Q: A tryptophan sits on a helix of the target, a DivIVA domain-containing protein from Nocardia, with other aromatic side chains and a few arginines around it. A 73-residue minibinder is designed against that site.

Target: MFVNRFTSAAQQSDGQPLSPRTVPLLEPAQLFQAISGRFTSALPLVGWARELGDLHAELLRFQFDRVPRRGFDCEQVRALIDRVVTEIDAWAARNIPRTKNARKHTHSLGEVISHIAKTYAEAWWTVLHSADVELRHQAWFHLGEAREGYSEMVNEIRARHLQLPLGTSGIPSGRIR

Starting binder: SSRKRFFVFVYADFADVLLEELEKSPDDSEDYYEIVEILKDFVSDFTYYIYRFDDDDFKDVIEELEDIIKRIR

Predicted complex (target, then binder):
Amino acid sequence: MFVNRFTSAAQQSDGQPLSPRTVPLLEPAQLFQAISGRFTSALPLVGWARELGDLHAELLRFQFDRVPRRGFDCEQVRALIDRVVTEIDAWAARNIPRTKNARKHTHSLGEVISHIAKTYAEAWWTVLHSADVELRHQAWFHLGEAREGYSEMVNEIRARHLQLPLGTSGIPSGRIR
Amino acid sequence: SSRKRFFVFVYADFADVLLEELEKSPDDSEDYYEIVEILKDFVSDFTYYIYRFDDDDFKDVIEELEDIIKRIR
């Protein structure tokens, strides 16, 4: 696959794994493939990433459709997104190591993956519907920034320099909705 | 890290999706030609980016891009 060749060229670094311990997180390329339904794994994150990709694409279509579909509204789709984020965060609380005194990330894993799925859908919209080259470049750049943020987060978690917040899994924080 | 060309990974992912859809499409279909035009725009956008930033770090990636262009010609 072409993306694997780009990944290899860009990852030609020191050759040392930073964290040899198994932390069950997707690599950035695998996350993109999961969001788009092009990746298969027993890891539950794959299924949840796929769901978030589908839901954000659906939400984006509502924003650009001039005639809303009957029986669908944005509130219902947002509620489903919140449910998937909550499921991811509950899983992360049980399966991603937490390191005493490590810095806490400002966002939960579910929030990070949901943001990437949203940005992925937005970038695809510009590819499919925009003739403006600069708009497409901006969308790719923003998605690339999100990818690098995720890559750094994963590396820091594996290095035990960063831990994830509990998110909504232990405390109902999205409780007005 | 000194790696600043992170949008390239996004571009590679999108190209792979389009190539997979192209492989599914009969080469005499409207979908095939539409996908080819989108891929040509992608190749043009990526080439424009590389020249604009004068970045040699991804020469192997550029070589792979040229191979893709040959396939859709």

How is the binder arranged?

A: It has three helices. The first makes most of the contacts, the second lies by target W140, and the third covers target F2 and F6. Every structure and binding outcome here is a computer prediction, not a measurement.

Q: Each mutant is compared with the baseline, the best design so far. Suppose I say that A12V in the binder impairs recognition of the target. True?

A: Not true; predicted recognition stays steady, and the baseline stands. A12, in the first helix, nestles against target F2, V3 and F6. Valine keeps only V3, and binder F9 loses target F6, so the added bulk seems to buy nothing.

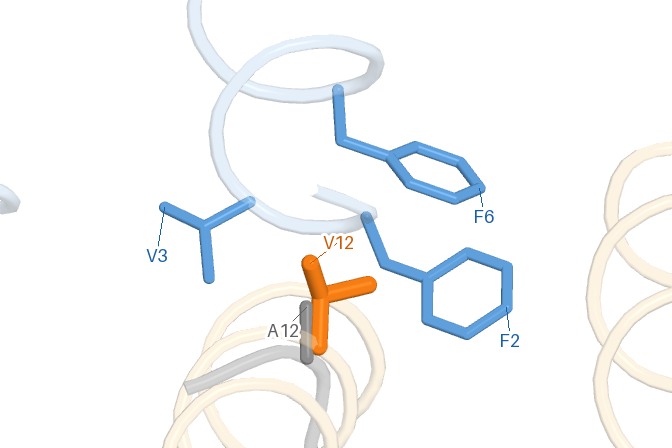
A12V beside target F2, V3 and F6, with the old side chain in gray, the new one in orange and target residues in blue. Dashes in these pictures mark polar contacts in a single prediction; some don't hold up in repeat predictions, and the text doesn't count them.

Q: Would F7L disrupt binding to the target?

A: No, it greatly enhances predicted binding and becomes the baseline. Both side chains reach from the first helix to target W140 and F141, so the contacts don't explain the gain. Perhaps the smaller, more flexible leucine fits more easily against those rings.

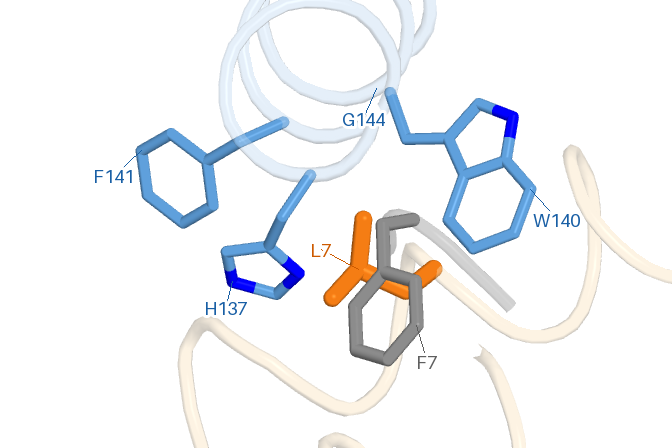
F7L with target H137, W140, F141 and G144.

Q: Does F6N make the binder bind the target better?

A: Yes, predicted binding goes up, and N6 is carried forward. The binder's phenylalanine lies across target F141, G144, E145 and E148, a partly charged surface. Asparagine keeps the E148 contact and hydrogen-bonds to target R147, while binder S2 gains a hydrogen bond to E148. A small polar group apparently suits this patch, despite a little lost packing at binder F9 and D13.

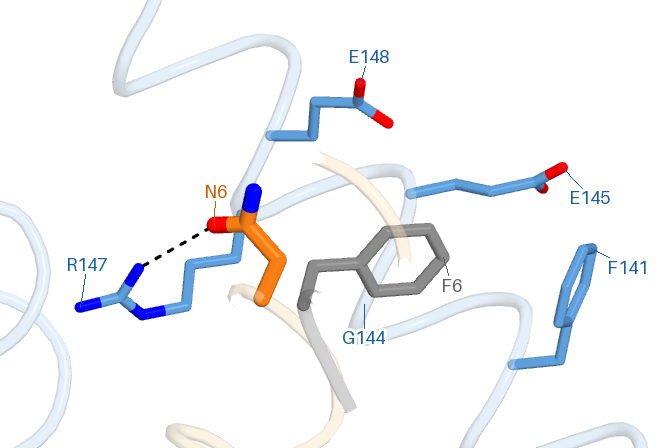
F6N among target F141, G144, E145, R147 and E148.

Q: With D57L, is binding tightened or loosened?

A: Seemingly neither, in the model, so D57 stays. This loop aspartate has no steady contact with the target. Leucine reaches target F6, but binder R3 loses target F141, and the exchange brings no clear benefit.

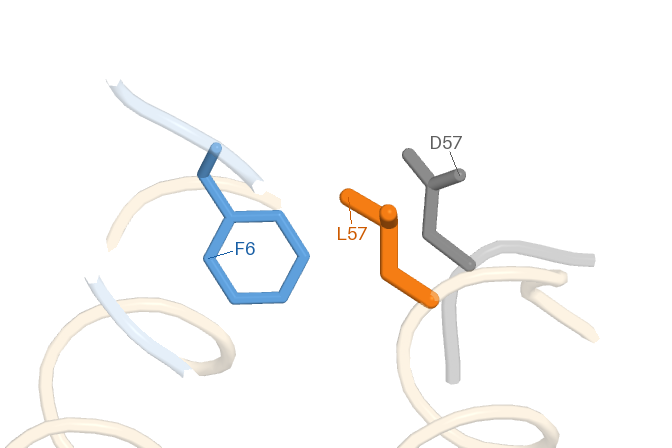
D57L near target F6.

Q: Does the F9W mutant lose or gain affinity relative to the baseline?

A: It loses predicted affinity and is dropped. F9, in the first helix, rests against target F6, T7 and R147. Tryptophan keeps F6 and R147 but gives up T7, which suggests that the larger ring sits less well between them.

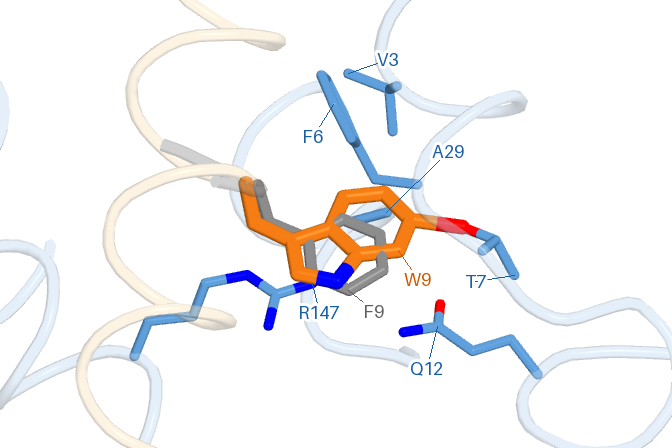
F9W with target V3, F6, T7 and R147.

Q: S2R+F14V impairs recognition of the target. True?

A: True, predicted recognition is severely impaired, and the model cannot place the binder with confidence. In the baseline, S2 hydrogen-bonds to target E148, and F14 fills a pocket formed by target Y120, A123, W124, V127, W140 and L143. Valine is probably too short for that pocket, but this pair cannot assign the loss to either mutation. Neither is kept.

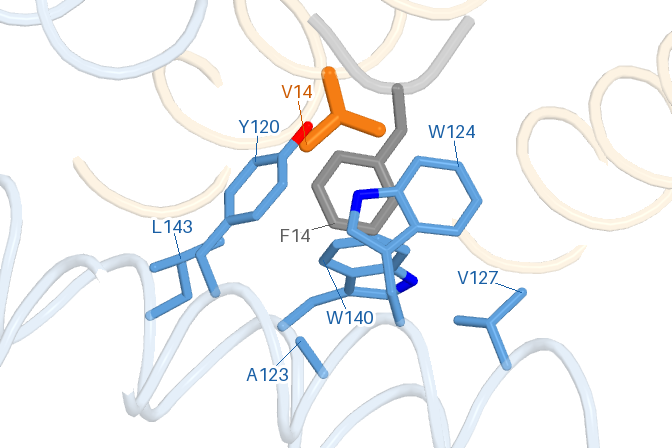
F14V with target Y120, A123, W124, V127, W140 and L143.

Q: Would L7W disrupt binding?

A: Yes, modelled binding weakens, so L7 remains. In the current baseline, leucine leans on target W140. Tryptophan touches target F141 instead, as does binder Y49. Leucine outperforms both phenylalanine and tryptophan here, so the position seems to prefer a medium aliphatic side chain to a ring.

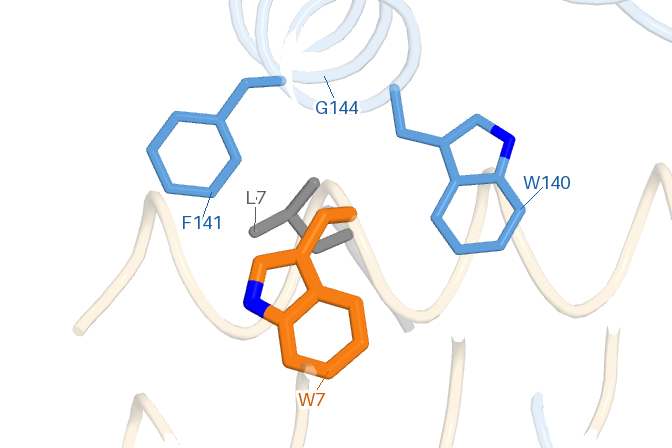
L7W beside target W140, F141 and G144.

Q: Does F42Y improve binding?

A: No, it is predicted to bind much worse and is discarded. Either ring reaches target W140 from the second helix, but in the mutant binder F14 loses W140 and binder D45 loses target H137. The added hydroxyl may be hard to accommodate in this nonpolar spot, unsettling the neighbors.

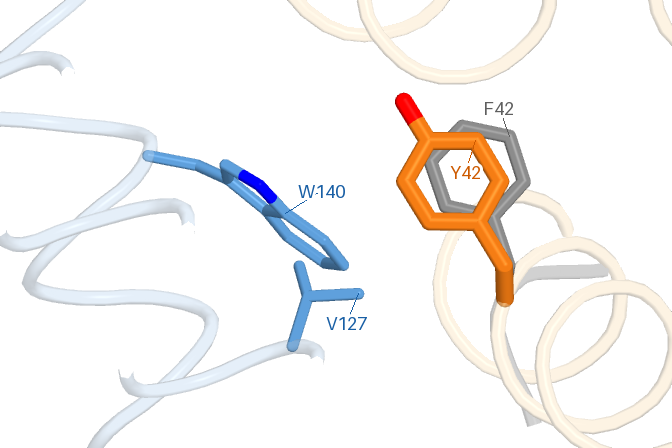
F42Y next to target V127 and W140.

Q: With V17D, is binding tighter or looser?

A: Much looser, by the look of the prediction, so the baseline holds. V17, in the first helix, lies against target R38 and W124. Aspartate keeps both and adds a salt bridge to R38, which binder E20 now touches too. That bridge may not repay the cost of putting a short, charged side chain against a tryptophan and close to the binder's acidic D13.

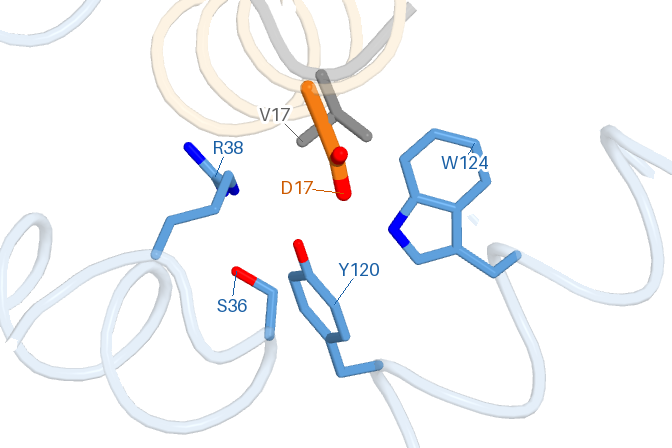
V17D with target S36, R38, Y120 and W124.

Q: Does F14L lose or gain affinity?

A: It loses a great deal of predicted affinity, and F14 stays. Leucine retains target Y120 and W124 but no longer reaches A123, V127, W140 or L143. Binder L19 and V61 also lose target F2, and a new salt bridge from binder E20 to target R38 does not compensate. This single mutation suggests that the pocket needs phenylalanine's size and flat shape, which would also fit the S2R+F14V result.

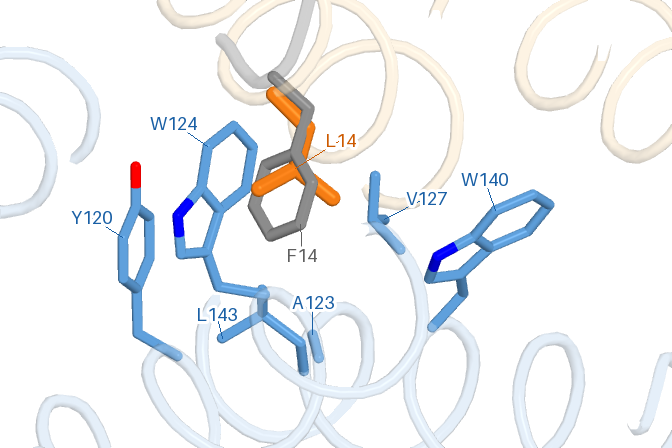
F14L in the pocket of target Y120, A123, W124, V127, W140 and L143.

Q: D45S+D57Y impairs recognition. True?

A: Not true; computed recognition is about level, and neither mutation is adopted. D45, in the second helix, forms a salt bridge with target R136 and touches H137 and W140, whereas serine only grazes W140. In the loop, tyrosine finds target S13 where aspartate has no steady partner.

The binder also shifts. Its R5 forms a salt bridge with target D14 and its F9 reaches target A10, while it loses some packing on target F2 and F6. Gains may offset losses, so D45 is not necessarily dispensable.

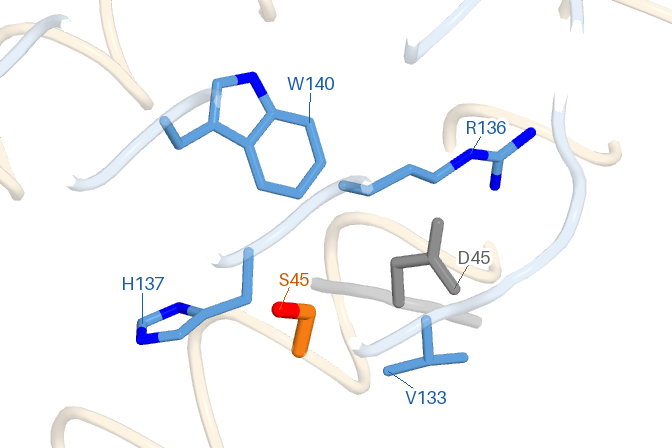
D45S with target V133, R136, H137 and W140.

Q: Would D16V disrupt binding?

A: Yes, predicted binding is weakened, and D16 is retained. From the first helix, the aspartate touches target M1 and F2 and hydrogen-bonds to the backbone of F2 and V3, as a carboxylate often does at the start of a helix. Valine cannot make those bonds and merely touches V3. New polar links, from binder D60 to target R5 and from binder E64 to the F2 backbone, apparently fall short of replacing them.

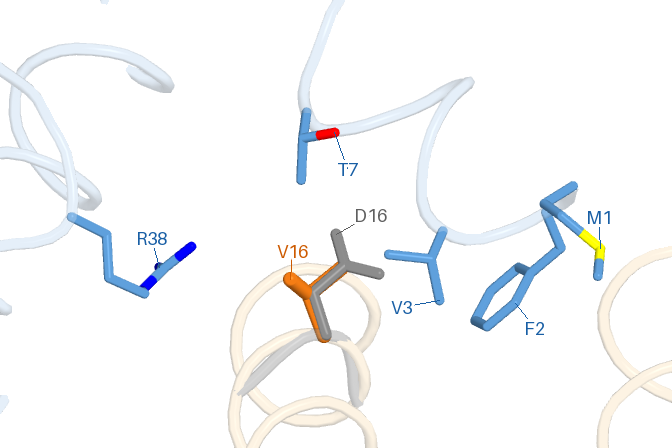
D16V near target M1, F2 and V3.

Q: Does Y49Q make it bind better?

A: No, predicted binding stays about the same, as does the baseline. Y49, in the second helix, rests on target H137, which glutamine only brushes. That ring contact seems to contribute little.

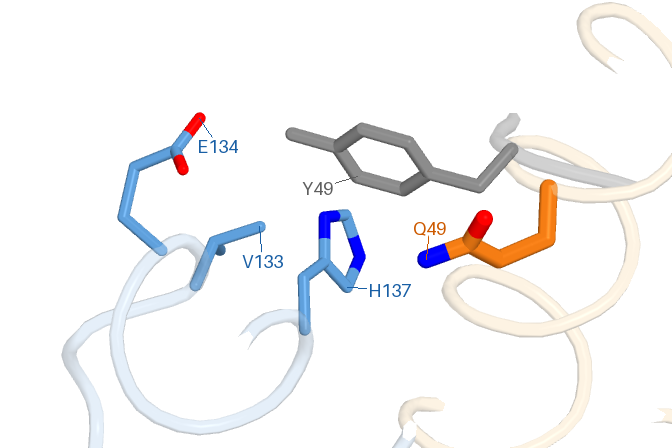
Y49Q with target V133, E134 and H137.

Q: With Y11E, is binding tightened or loosened?

A: Sharply loosened, according to the prediction, with no reliable bound arrangement, so the mutation is dropped. Y11, in the first helix, lies against target W140. Glutamate would put a charge near that ring and the binder's own hydrophobic residues, which could disturb the interface or the binder's fold.

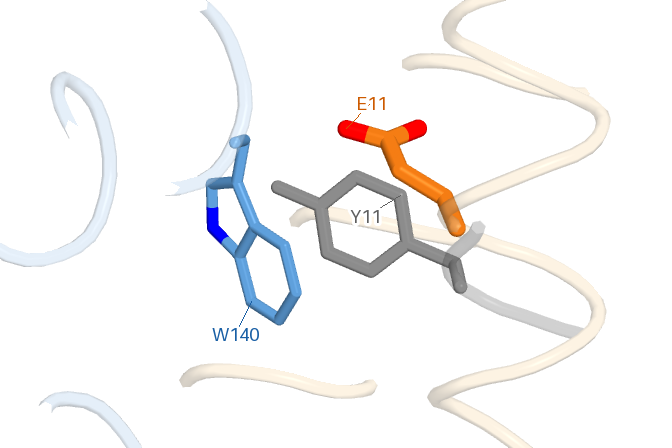
Y11E beside target W140.

Q: Does D16A lose or gain affinity against the baseline?

A: It loses affinity in the model and is set aside. Alanine makes no steady target contact, so the backbone hydrogen bonds to target F2 and V3 are gone. Binder A12 also loses target F2, and binder R3 loses target F141. With both alanine and valine faring worse, the likely cause is the missing carboxylate.

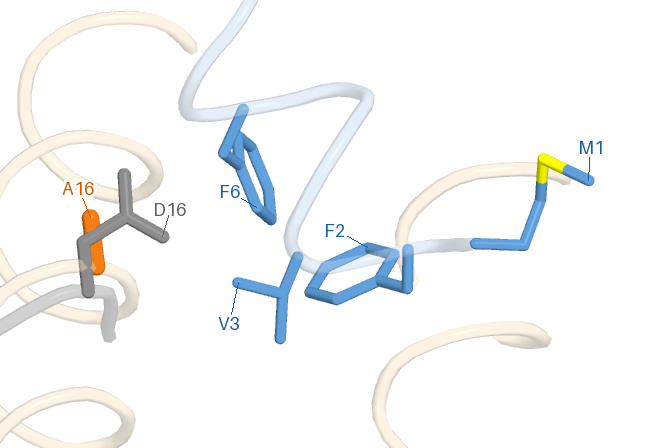
D16A with target M1, F2, V3 and F6.

Q: Y11F+V17R impairs recognition. True?

A: Not true; predicted recognition improves, and both mutations enter the baseline. F11 lacks the tyrosine's steady contact with target W140, and binder F14 loses W140 too, but binder I38 and F42 gain target V127. R17 keeps valine's contacts with target R38 and W124 and extends to S36. It brings a like charge close to R38, perhaps eased by a new salt bridge from binder E20 to R38.

Neither mutation can take the credit alone. Still, arginine's long stem may cover W124 in a way aspartate cannot, and position 11 may need a nonpolar ring more than a direct W140 contact.

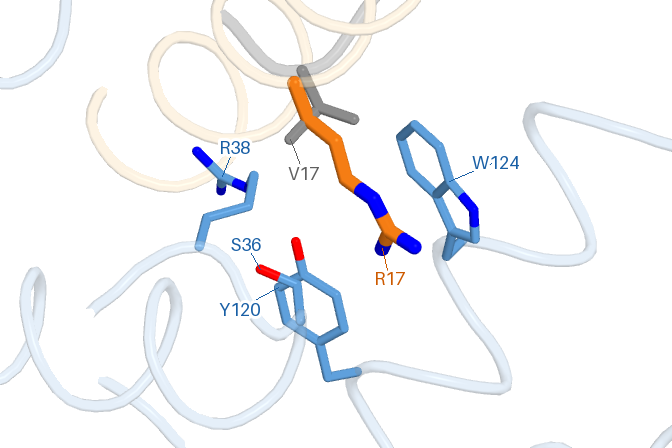
V17R with target S36, R38, Y120 and W124.

Q: Would V61E disrupt binding?

A: No, it enhances predicted binding and becomes the baseline. V61, in the third helix, touches target F2 and F6, while glutamate touches F6 and A9. No new salt bridge or hydrogen bond appears, so the contacts leave the gain largely unexplained. The longer side chain may pack with its stem while leaving its charge in water.

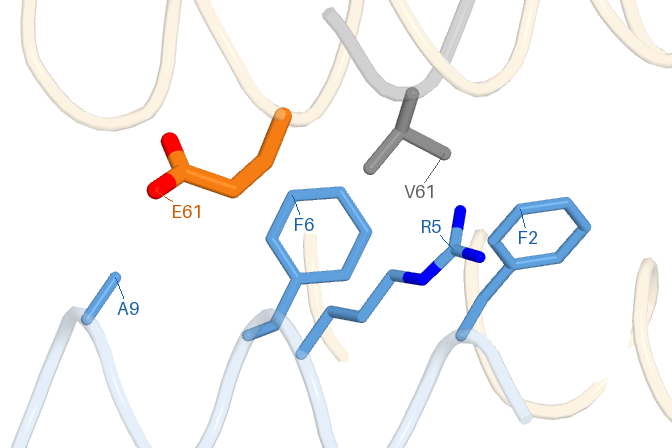
V61E with target F2, R5, F6 and A9.

Q: Does F9G make the binder bind better?

A: No, it is predicted to bind worse, so F9 stays. Glycine gives up target F6 and T7 and hardly meets R147. Binder N6 loses target G144, and binder A12 loses target F2 and V3. Glycine may also loosen the helix. Since tryptophan does worse too, phenylalanine seems well sized for this space.

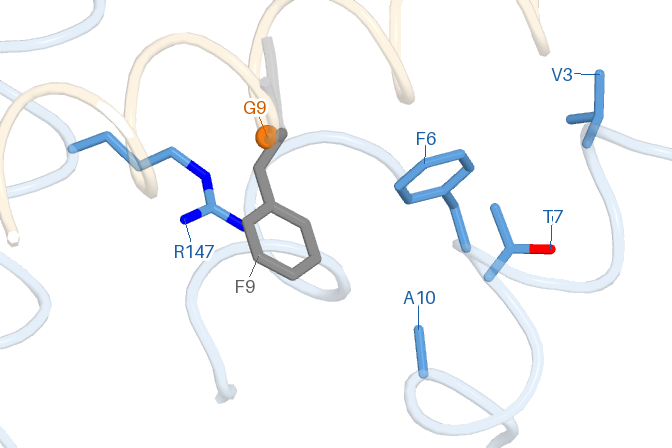
F9G with target V3, F6, T7, A10 and R147.

Q: Which design is best overall?

A: The one carrying F6N+F7L+Y11F+V17R+V61E. It is predicted to bind far better than the starting binder, with a confidently modelled interface.

Final binder: SSRKRNLVFVFADFADRLLEELEKSPDDSEDYYEIVEILKDFVSDFTYYIYRFDDDDFKDEIEELEDIIKRIR

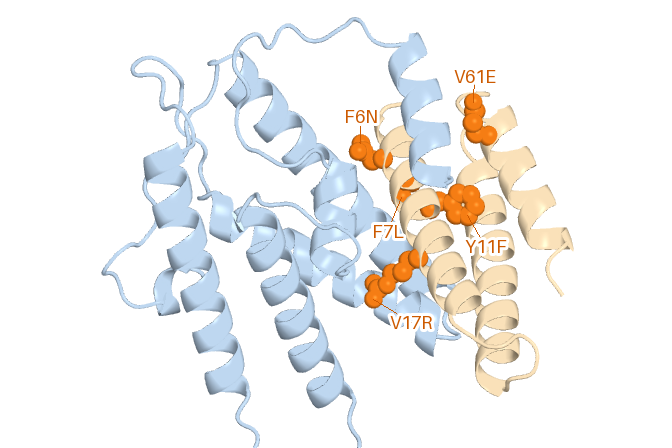
The final complex, with the target in pale blue, the binder in pale orange and the side chains that differ from the start as orange spheres.

Q: What does this target want from a binder?

A: The predictions favor closely fitted hydrophobic side chains. That means binder F14 in the pocket lined by target Y120, W124 and L143, binder F42 and L7 against target W140, and binder F9 between target F6 and R147.

Around these, they favor polar groups with specific partners: binder D16 at the backbone of target F2 and V3, and binder N6 at target R147. Glutamate suits binder position 61, and R17 does well together with F11. Binder positions 12, 49 and 57 look tolerant of the changes tried.

They disfavor shrinking the binder's side chains at 9 or 14, tryptophan at 7 or 9, a hydroxyl on the ring at 42, and loss of the carboxylate at 16. They also disfavor acidic residues at 11 or 17, even where one gains a salt bridge.